The target is a site-specific integrase from the Mycobacteriaceae, or possibly just one domain of it. Enzymes of this kind join DNA molecules at defined sequences. The binder is an 82-residue miniprotein that faces it with a sheet of β-strands.

Target sequence: MLTHEQFDILQVSTTEYWWEFQEFLVASGCRWSEATALQPAEHIDERKGTVKIRQAWKYSPGKGYYLGSPKTKRSRREIDIPDRILSRVDFPKDWMFLNRQGGPVRYHGYKRRVWDPAVERSGPLSPPTPHDLRHTCASWLLLAGVPITVVSHHLGHENIRITVDTYGDVDRHGDVVAQPRRHCGAPGRRRVHM

Starting binder sequence: MSVKYKLEVDVYDIVIKKEIEIKIDKPRQHLSFPVKDKKGREYIAKVLLVRKIEKGKLKFVAVVRVYKNGILMDRVKKIIEV

The site is mostly helical. The target's His4, Glu5, Asp8, Ile9, Gln11 and Val12 lie along a helix near its N-terminus, with Glu16, Trp19 and Glu23 following and Arg84 and Ser122 nearby. The surface thus mixes acidic groups with exposed hydrophobic side chains.

Nothing here rests on a binding measurement: the structures and outcomes are all computed predictions. Each trial makes one mutation in the binder and compares it with the reference, the best design up to that point.

## Trial 1: Asn69 to Tyr

The binder's Asn69 sits in a loop and has no lasting contact with the target. Changing it to Tyr is predicted to be harmful, and the starting design remains the reference. The tyrosine finds no steady partner either, though the binder settles differently on the target. The contacts do not explain the loss.

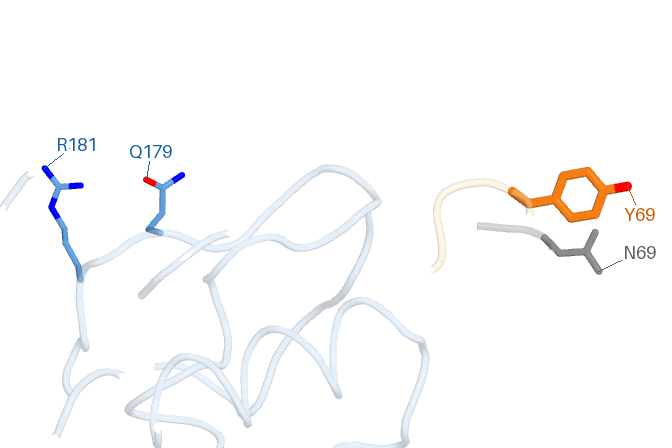
Asn69 to Tyr near the target's Gln179 and Arg181, with the old side chain in gray, the new one in orange and target residues in blue. Here and below, any dashes link polar atoms that lie close in one sampled model; some don't hold up in repeat predictions, and the text doesn't count them.

## Trial 2: Leu72 to His

Leu72, on the binder's sixth strand, only grazes the target's His4. A histidine here is expected to help, so this variant becomes the reference. The new ring rests against His4, and as the binder adjusts its position, its Leu48 comes up against the target's Asp8. A flat, partly polar ring probably suits the target's imidazole better than a branched aliphatic side chain does.

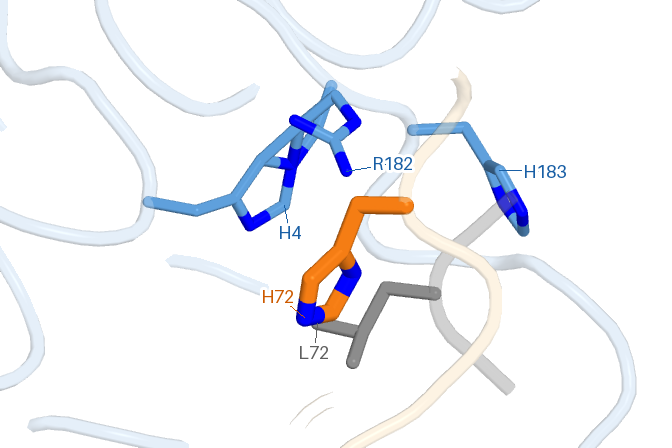
Leu72 to His, with the target's His4, Arg182 and His183.

## Trial 3: Glu8 to Val

On the binder's first strand, Glu8 makes no consistent contact with the target. Its mutation to Val is predicted to be harmless but brings no gain, and it is not kept. The valine is also out of contact, which is probably why removing a charge matters so little.

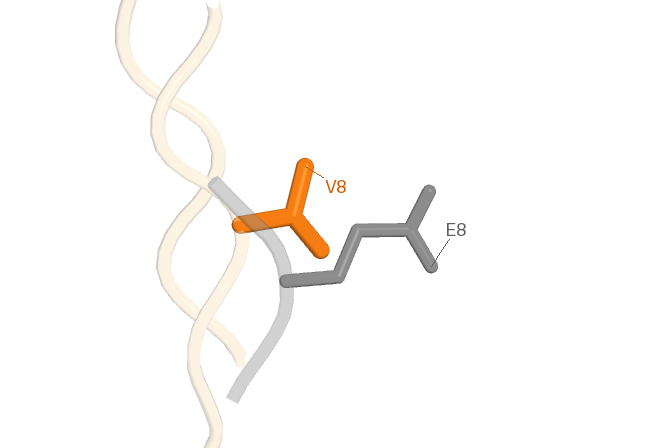
Glu8 to Val in the binder, with no target residue near enough to be drawn.

## Trial 4: Lys77 to Asp

Lys77, on the binder's sixth strand, hydrogen-bonds to the target's Gln11 and lies against both Gln11 and Trp19. Replacing it with Asp is expected to hurt badly, and the reference stands. The variant cannot be placed on the target with confidence, so there are no new contacts to read. Aspartate presumably lacks the length to cover the tryptophan, and it brings negative charge toward the target's Glu23.

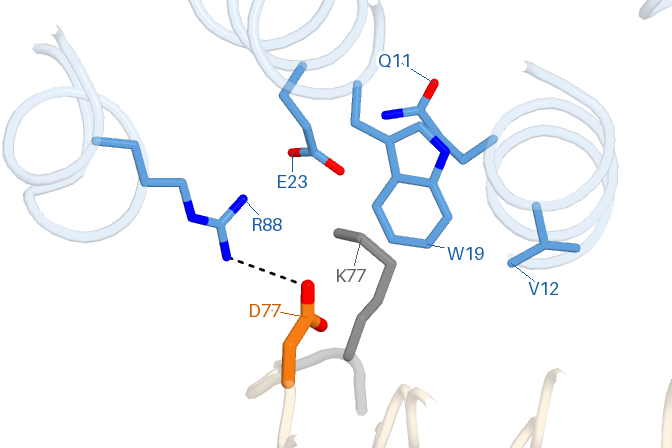
Lys77 to Asp, with the target's Gln11, Val12, Trp19, Glu23 and Arg88.

## Trial 5: Leu48 to Tyr

From the fourth strand, the binder's Leu48 rests on the target's Asp8 and Ile9. Tyr in its place is predicted to be very harmful and is dropped. No reliable binding arrangement emerges. A plausible reason is that the gap between sheet and helix accommodates a leucine but not a long, rigid aromatic side chain.

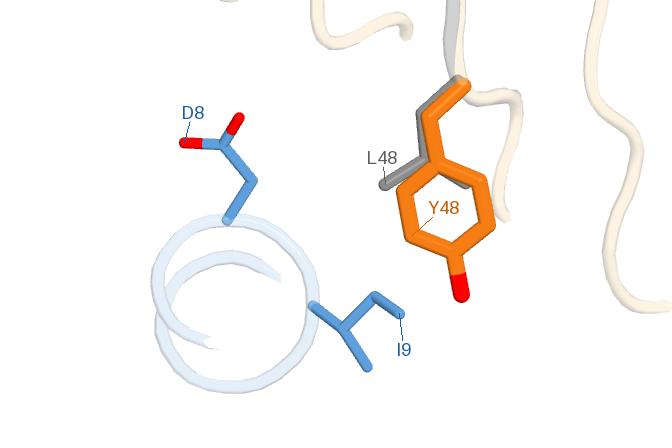
Leu48 to Tyr, overlaid on the reference pose, with the target's Asp8 and Ile9.

## Trial 6: Val61 to Leu

The binder's Val61, on the fifth strand, touches the hydrophobic pair formed by the target's Val12 and Trp19. The mutation to Leu is expected to hurt a great deal, so Val stays. Leucine reaches the same residues, but the binder is displaced. The contacts alone do not account for the penalty; perhaps the longer side chain props the surfaces apart, or the strand is better served by a β-branched residue.

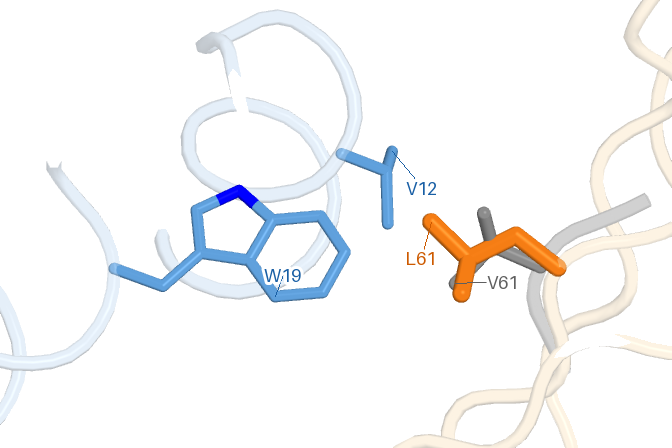
Val61 to Leu, with the target's Val12 and Trp19.

## Trial 7: Asp10 to Glu

Asp10 lies on the binder's first strand without a regular partner on the target. Lengthening it to Glu is predicted to make no real difference, and the reference is unchanged. Glutamate also stays unengaged. The binder moves and its Arg65 loses touch with the target's Glu5, apparently at little cost.

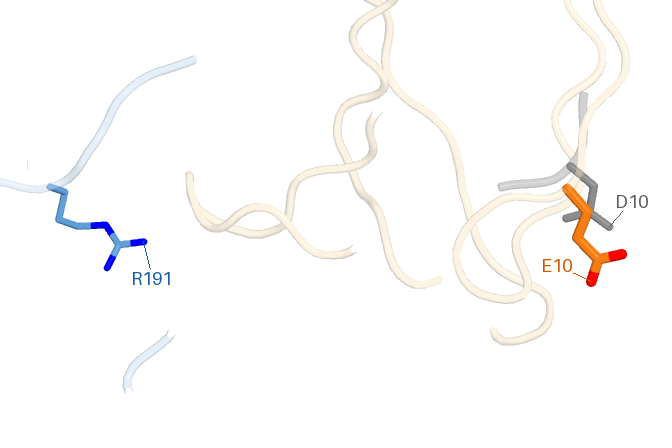
Asp10 to Glu, with the target's Arg191.

## Trial 8: Ile71 to Val

Ile71, on the binder's sixth strand, has no persistent contact in the reference. Trimming it to Val is expected neither to help nor to hurt, so Ile is retained. In the adjusted complex the valine meets the target's Ala144, and the binder's Tyr12 meets the target's Arg190. These contacts may be too peripheral to add much.

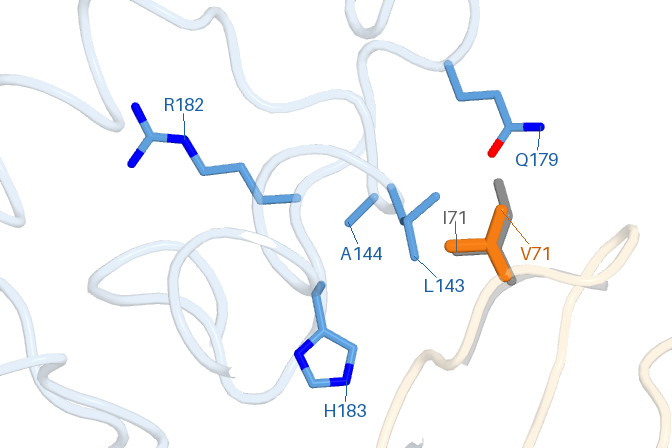
Ile71 to Val, with the target's Leu143, Ala144, Gln179, Arg182 and His183.

## Trial 9: Arg28 to Lys

Arg28 reaches from the binder's third strand to hydrogen-bond with the backbone of the target's Arg121 and Ser122. Lys at this position is predicted to be harmless, with no advantage that would carry it forward.

The lysine merely brushes the target's Ile9 and Ser122. As the binder resettles, its His30 and Arg65 let go of the target's Glu5, while its Arg75 gains a hydrogen bond to the backbone of the target's His4. Either the gains and losses balance, or the bonds made by Arg28 are worth little.

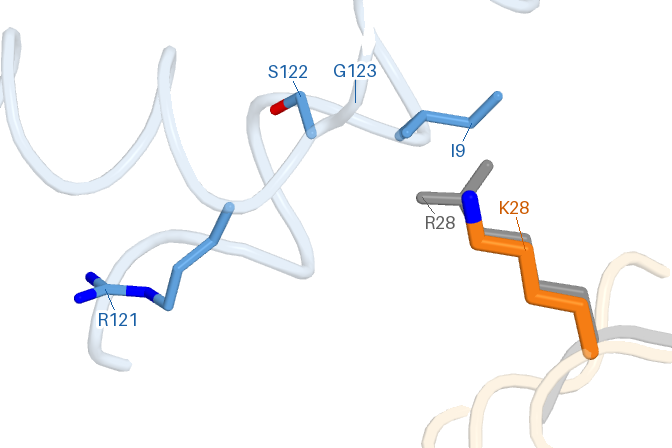
Arg28 to Lys, with the target's Ile9, Arg121, Ser122 and Gly123.

## Trial 10: Val82 to Leu

Val82 is the binder's last residue and keeps no steady hold on the target. With Leu there, the design is expected to fare about the same, and the mutation is set aside. Although the modelled binder moves, the leucine remains free of the target, as one might expect of a terminus outside the interface.

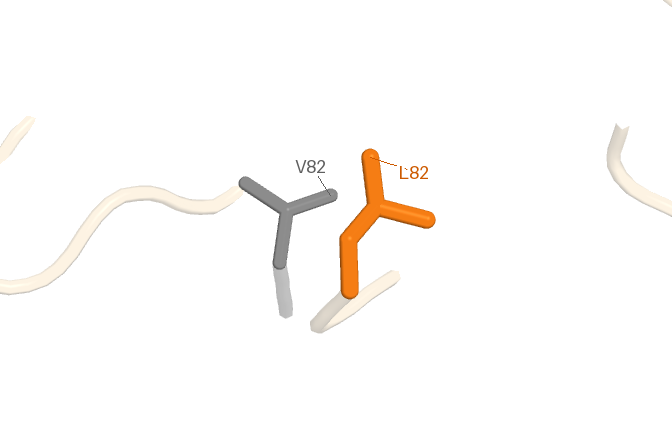
Val82 to Leu in the binder, with no target residue within drawing range.

## Trial 11: Val50 to Ile

On the fourth strand, the binder's Val50 sits against the target's Val12. The mutation to Ile is predicted to be helpful, and it joins His72 in the new reference. Isoleucine spans both Ile9 and Val12 of the target, so its extra carbon probably fills hydrophobic space while preserving the β-branching that suits a strand.

The interface also rearranges. The binder's Arg65 trades the target's Glu5 for His4, and its Arg75 gains a hydrogen bond to Gln11. Less favorably, the binder's Leu48 leaves the target's Asp8, and its Glu54 approaches the like-charged Glu16.

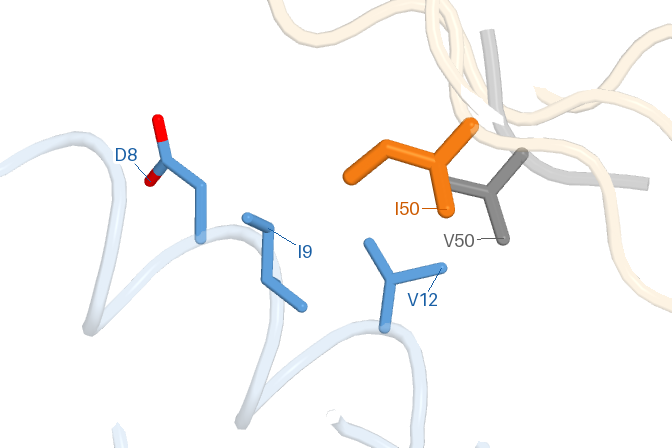
Val50 to Ile, with the target's Asp8, Ile9 and Val12.

## Trial 12: Arg75 to Ile

Arg75, on the binder's sixth strand, lies against the target's Phe7, forms salt bridges with Asp8 and Glu23, and hydrogen-bonds to Gln11. Putting Ile here is expected to hurt severely, and the arginine is kept.

Isoleucine makes only glancing contact with the target's Asp8, Glu23 and Arg84. The binder moves, and its Lys77 loses the hydrogen bond to Gln11. Relief of the repulsion between binder Glu54 and target Glu16 does not compensate. The likely problem is that a short hydrocarbon cannot satisfy this acidic, polar pocket.

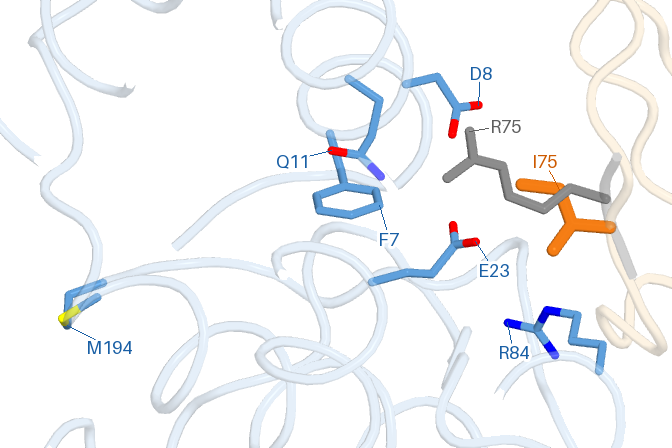
Arg75 to Ile, with the target's Phe7, Asp8, Gln11, Glu23, Arg84 and Met194.

## Trial 13: Val63 to Leu

The binder's Val63 faces the target's Asp8 from the fifth strand and is in contact with it. Leu is predicted to be highly harmful here and is not adopted. The prediction yields no trustworthy arrangement of the complex. As at position 61, the strand may run too close to the target to accept a longer side chain.

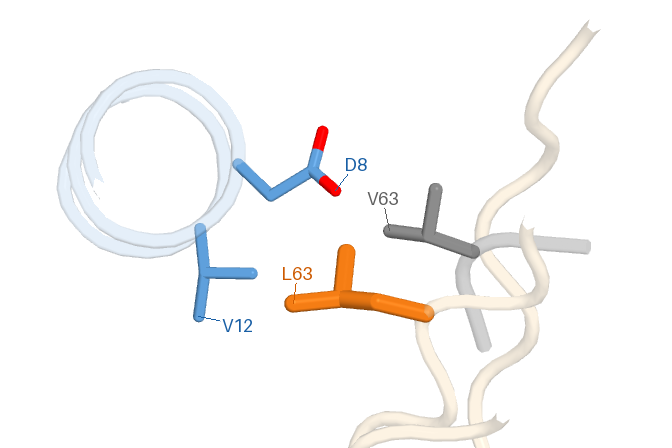
Val63 to Leu, with the target's Asp8 and Val12.

## Trial 14: Arg65 to Asp

Further along the fifth strand, the binder's Arg65 leans on the target's His4 and forms a salt bridge with Asp8. Reversing its charge with Asp is expected to hurt greatly, leaving the reference as it is.

The aspartate now sits near the like charge of Asp8, although it pairs with the target's Arg181. In the altered complex, the binder's His72 parts from His4 and its Arg28 from the backbone of Ser122. New contacts from binder Ile50 to target Asp8 and binder Arg75 to target Arg84 do not rescue it. Losing the long, positive side chain is the probable cause, and repulsion may add to it.

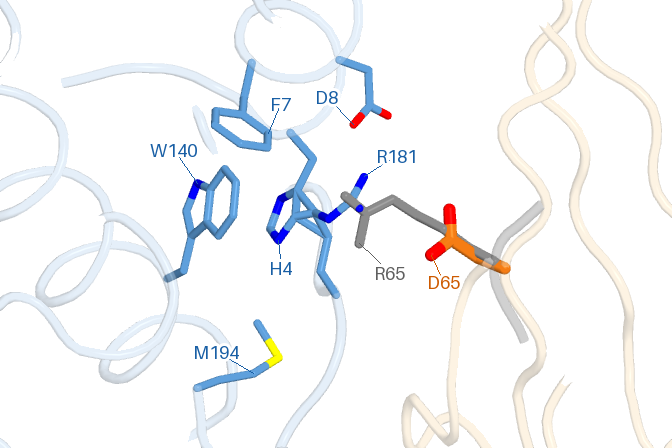
Arg65 to Asp, with the target's His4, Phe7, Asp8, Trp140, Arg181 and Met194.

## Trial 15: Arg28 to Tyr

In the current reference, the binder's Arg28 touches the target's Ile9 and hydrogen-bonds to the backbone of Ser122. Its mutation to Tyr is predicted to be helpful, and the variant takes over as the reference.

Tyrosine keeps the contact with Ile9 and gives up the hydrogen bond. The binder also repositions so that its Tyr67 hydrogen-bonds to the target's His4. Taken with the neutral result for Lys, this suggests that neither the charge nor the backbone bond is essential, and that a broad ring may cover Ile9 better.

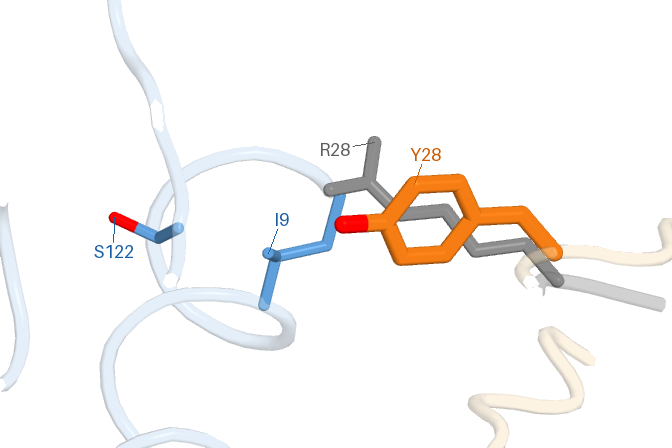
Arg28 to Tyr, with the target's Ile9 and Ser122.

## Trial 16: Arg65 to Gln

The binder's Arg65 still contacts the target's His4 and pairs with Asp8. An uncharged Gln in its place is predicted to be very harmful, so Arg remains.

Glutamine hydrogen-bonds to Asp8 but no longer rests on His4. The binder moves, separating its Leu48, Tyr67 and Arg75 from the target's Glu5, His4 and Phe7, respectively. Since both Gln and Asp carry a large penalty, repulsion cannot be the whole explanation. The position seems to need arginine's positive charge, its reach, or both.

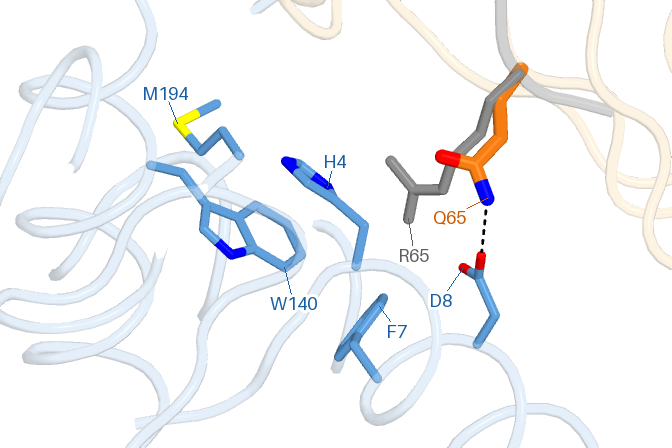
Arg65 to Gln, with the target's His4, Phe7, Asp8, Trp140 and Met194.

## The final design

The best design carries Leu72 to His, Val50 to Ile and Arg28 to Tyr. It is predicted to be a large improvement on the start, and its interface is modelled with confidence.

Final binder sequence: MSVKYKLEVDVYDIVIKKEIEIKIDKPYQHLSFPVKDKKGREYIAKVLLIRKIEKGKLKFVAVVRVYKNGIHMDRVKKIIEV

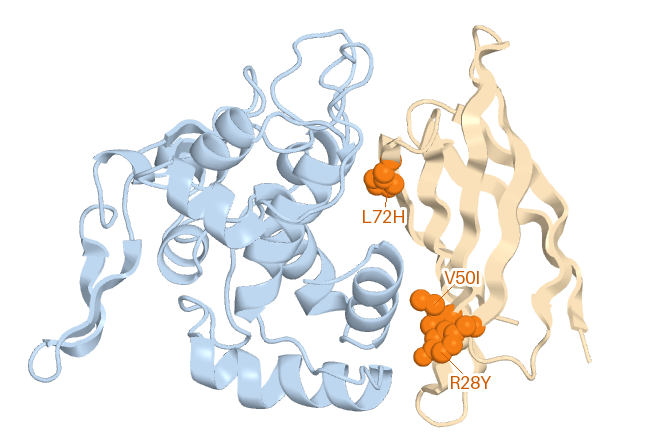
The final complex, with the target in pale blue, the binder in pale orange and the side chains that differ from the start as orange spheres.

## What this target wants

The predictions favor long, positive side chains facing the target's acidic groups. The binder's Arg65 pairs with Asp8, its Arg75 with Asp8 and Glu23, and its Lys77 with Glu23. Each also lies against a target ring: His4, Phe7 and Trp19, respectively. Every shorter acidic or neutral replacement tried at these positions is expected to hurt badly.

Along the target's helix, they favor closely sized hydrophobic residues. Ile at binder position 50 covers Ile9 and Val12, and Tyr at 28 rests on Ile9. Leu48, Val61 and Val63 of the binder are best left as they are, since the larger residue tried at each is predicted to be very harmful. At the end of that helix, His at binder position 72 is favored against the target's His4.

The mutations tried at binder positions 8, 10, 71 and 82 offer no predicted gain, and Tyr at 69 is disfavored even without a steady contact. Above all, the predictions argue against removing the positive charges at binder positions 65, 75 and 77 or crowding the places where sheet meets helix.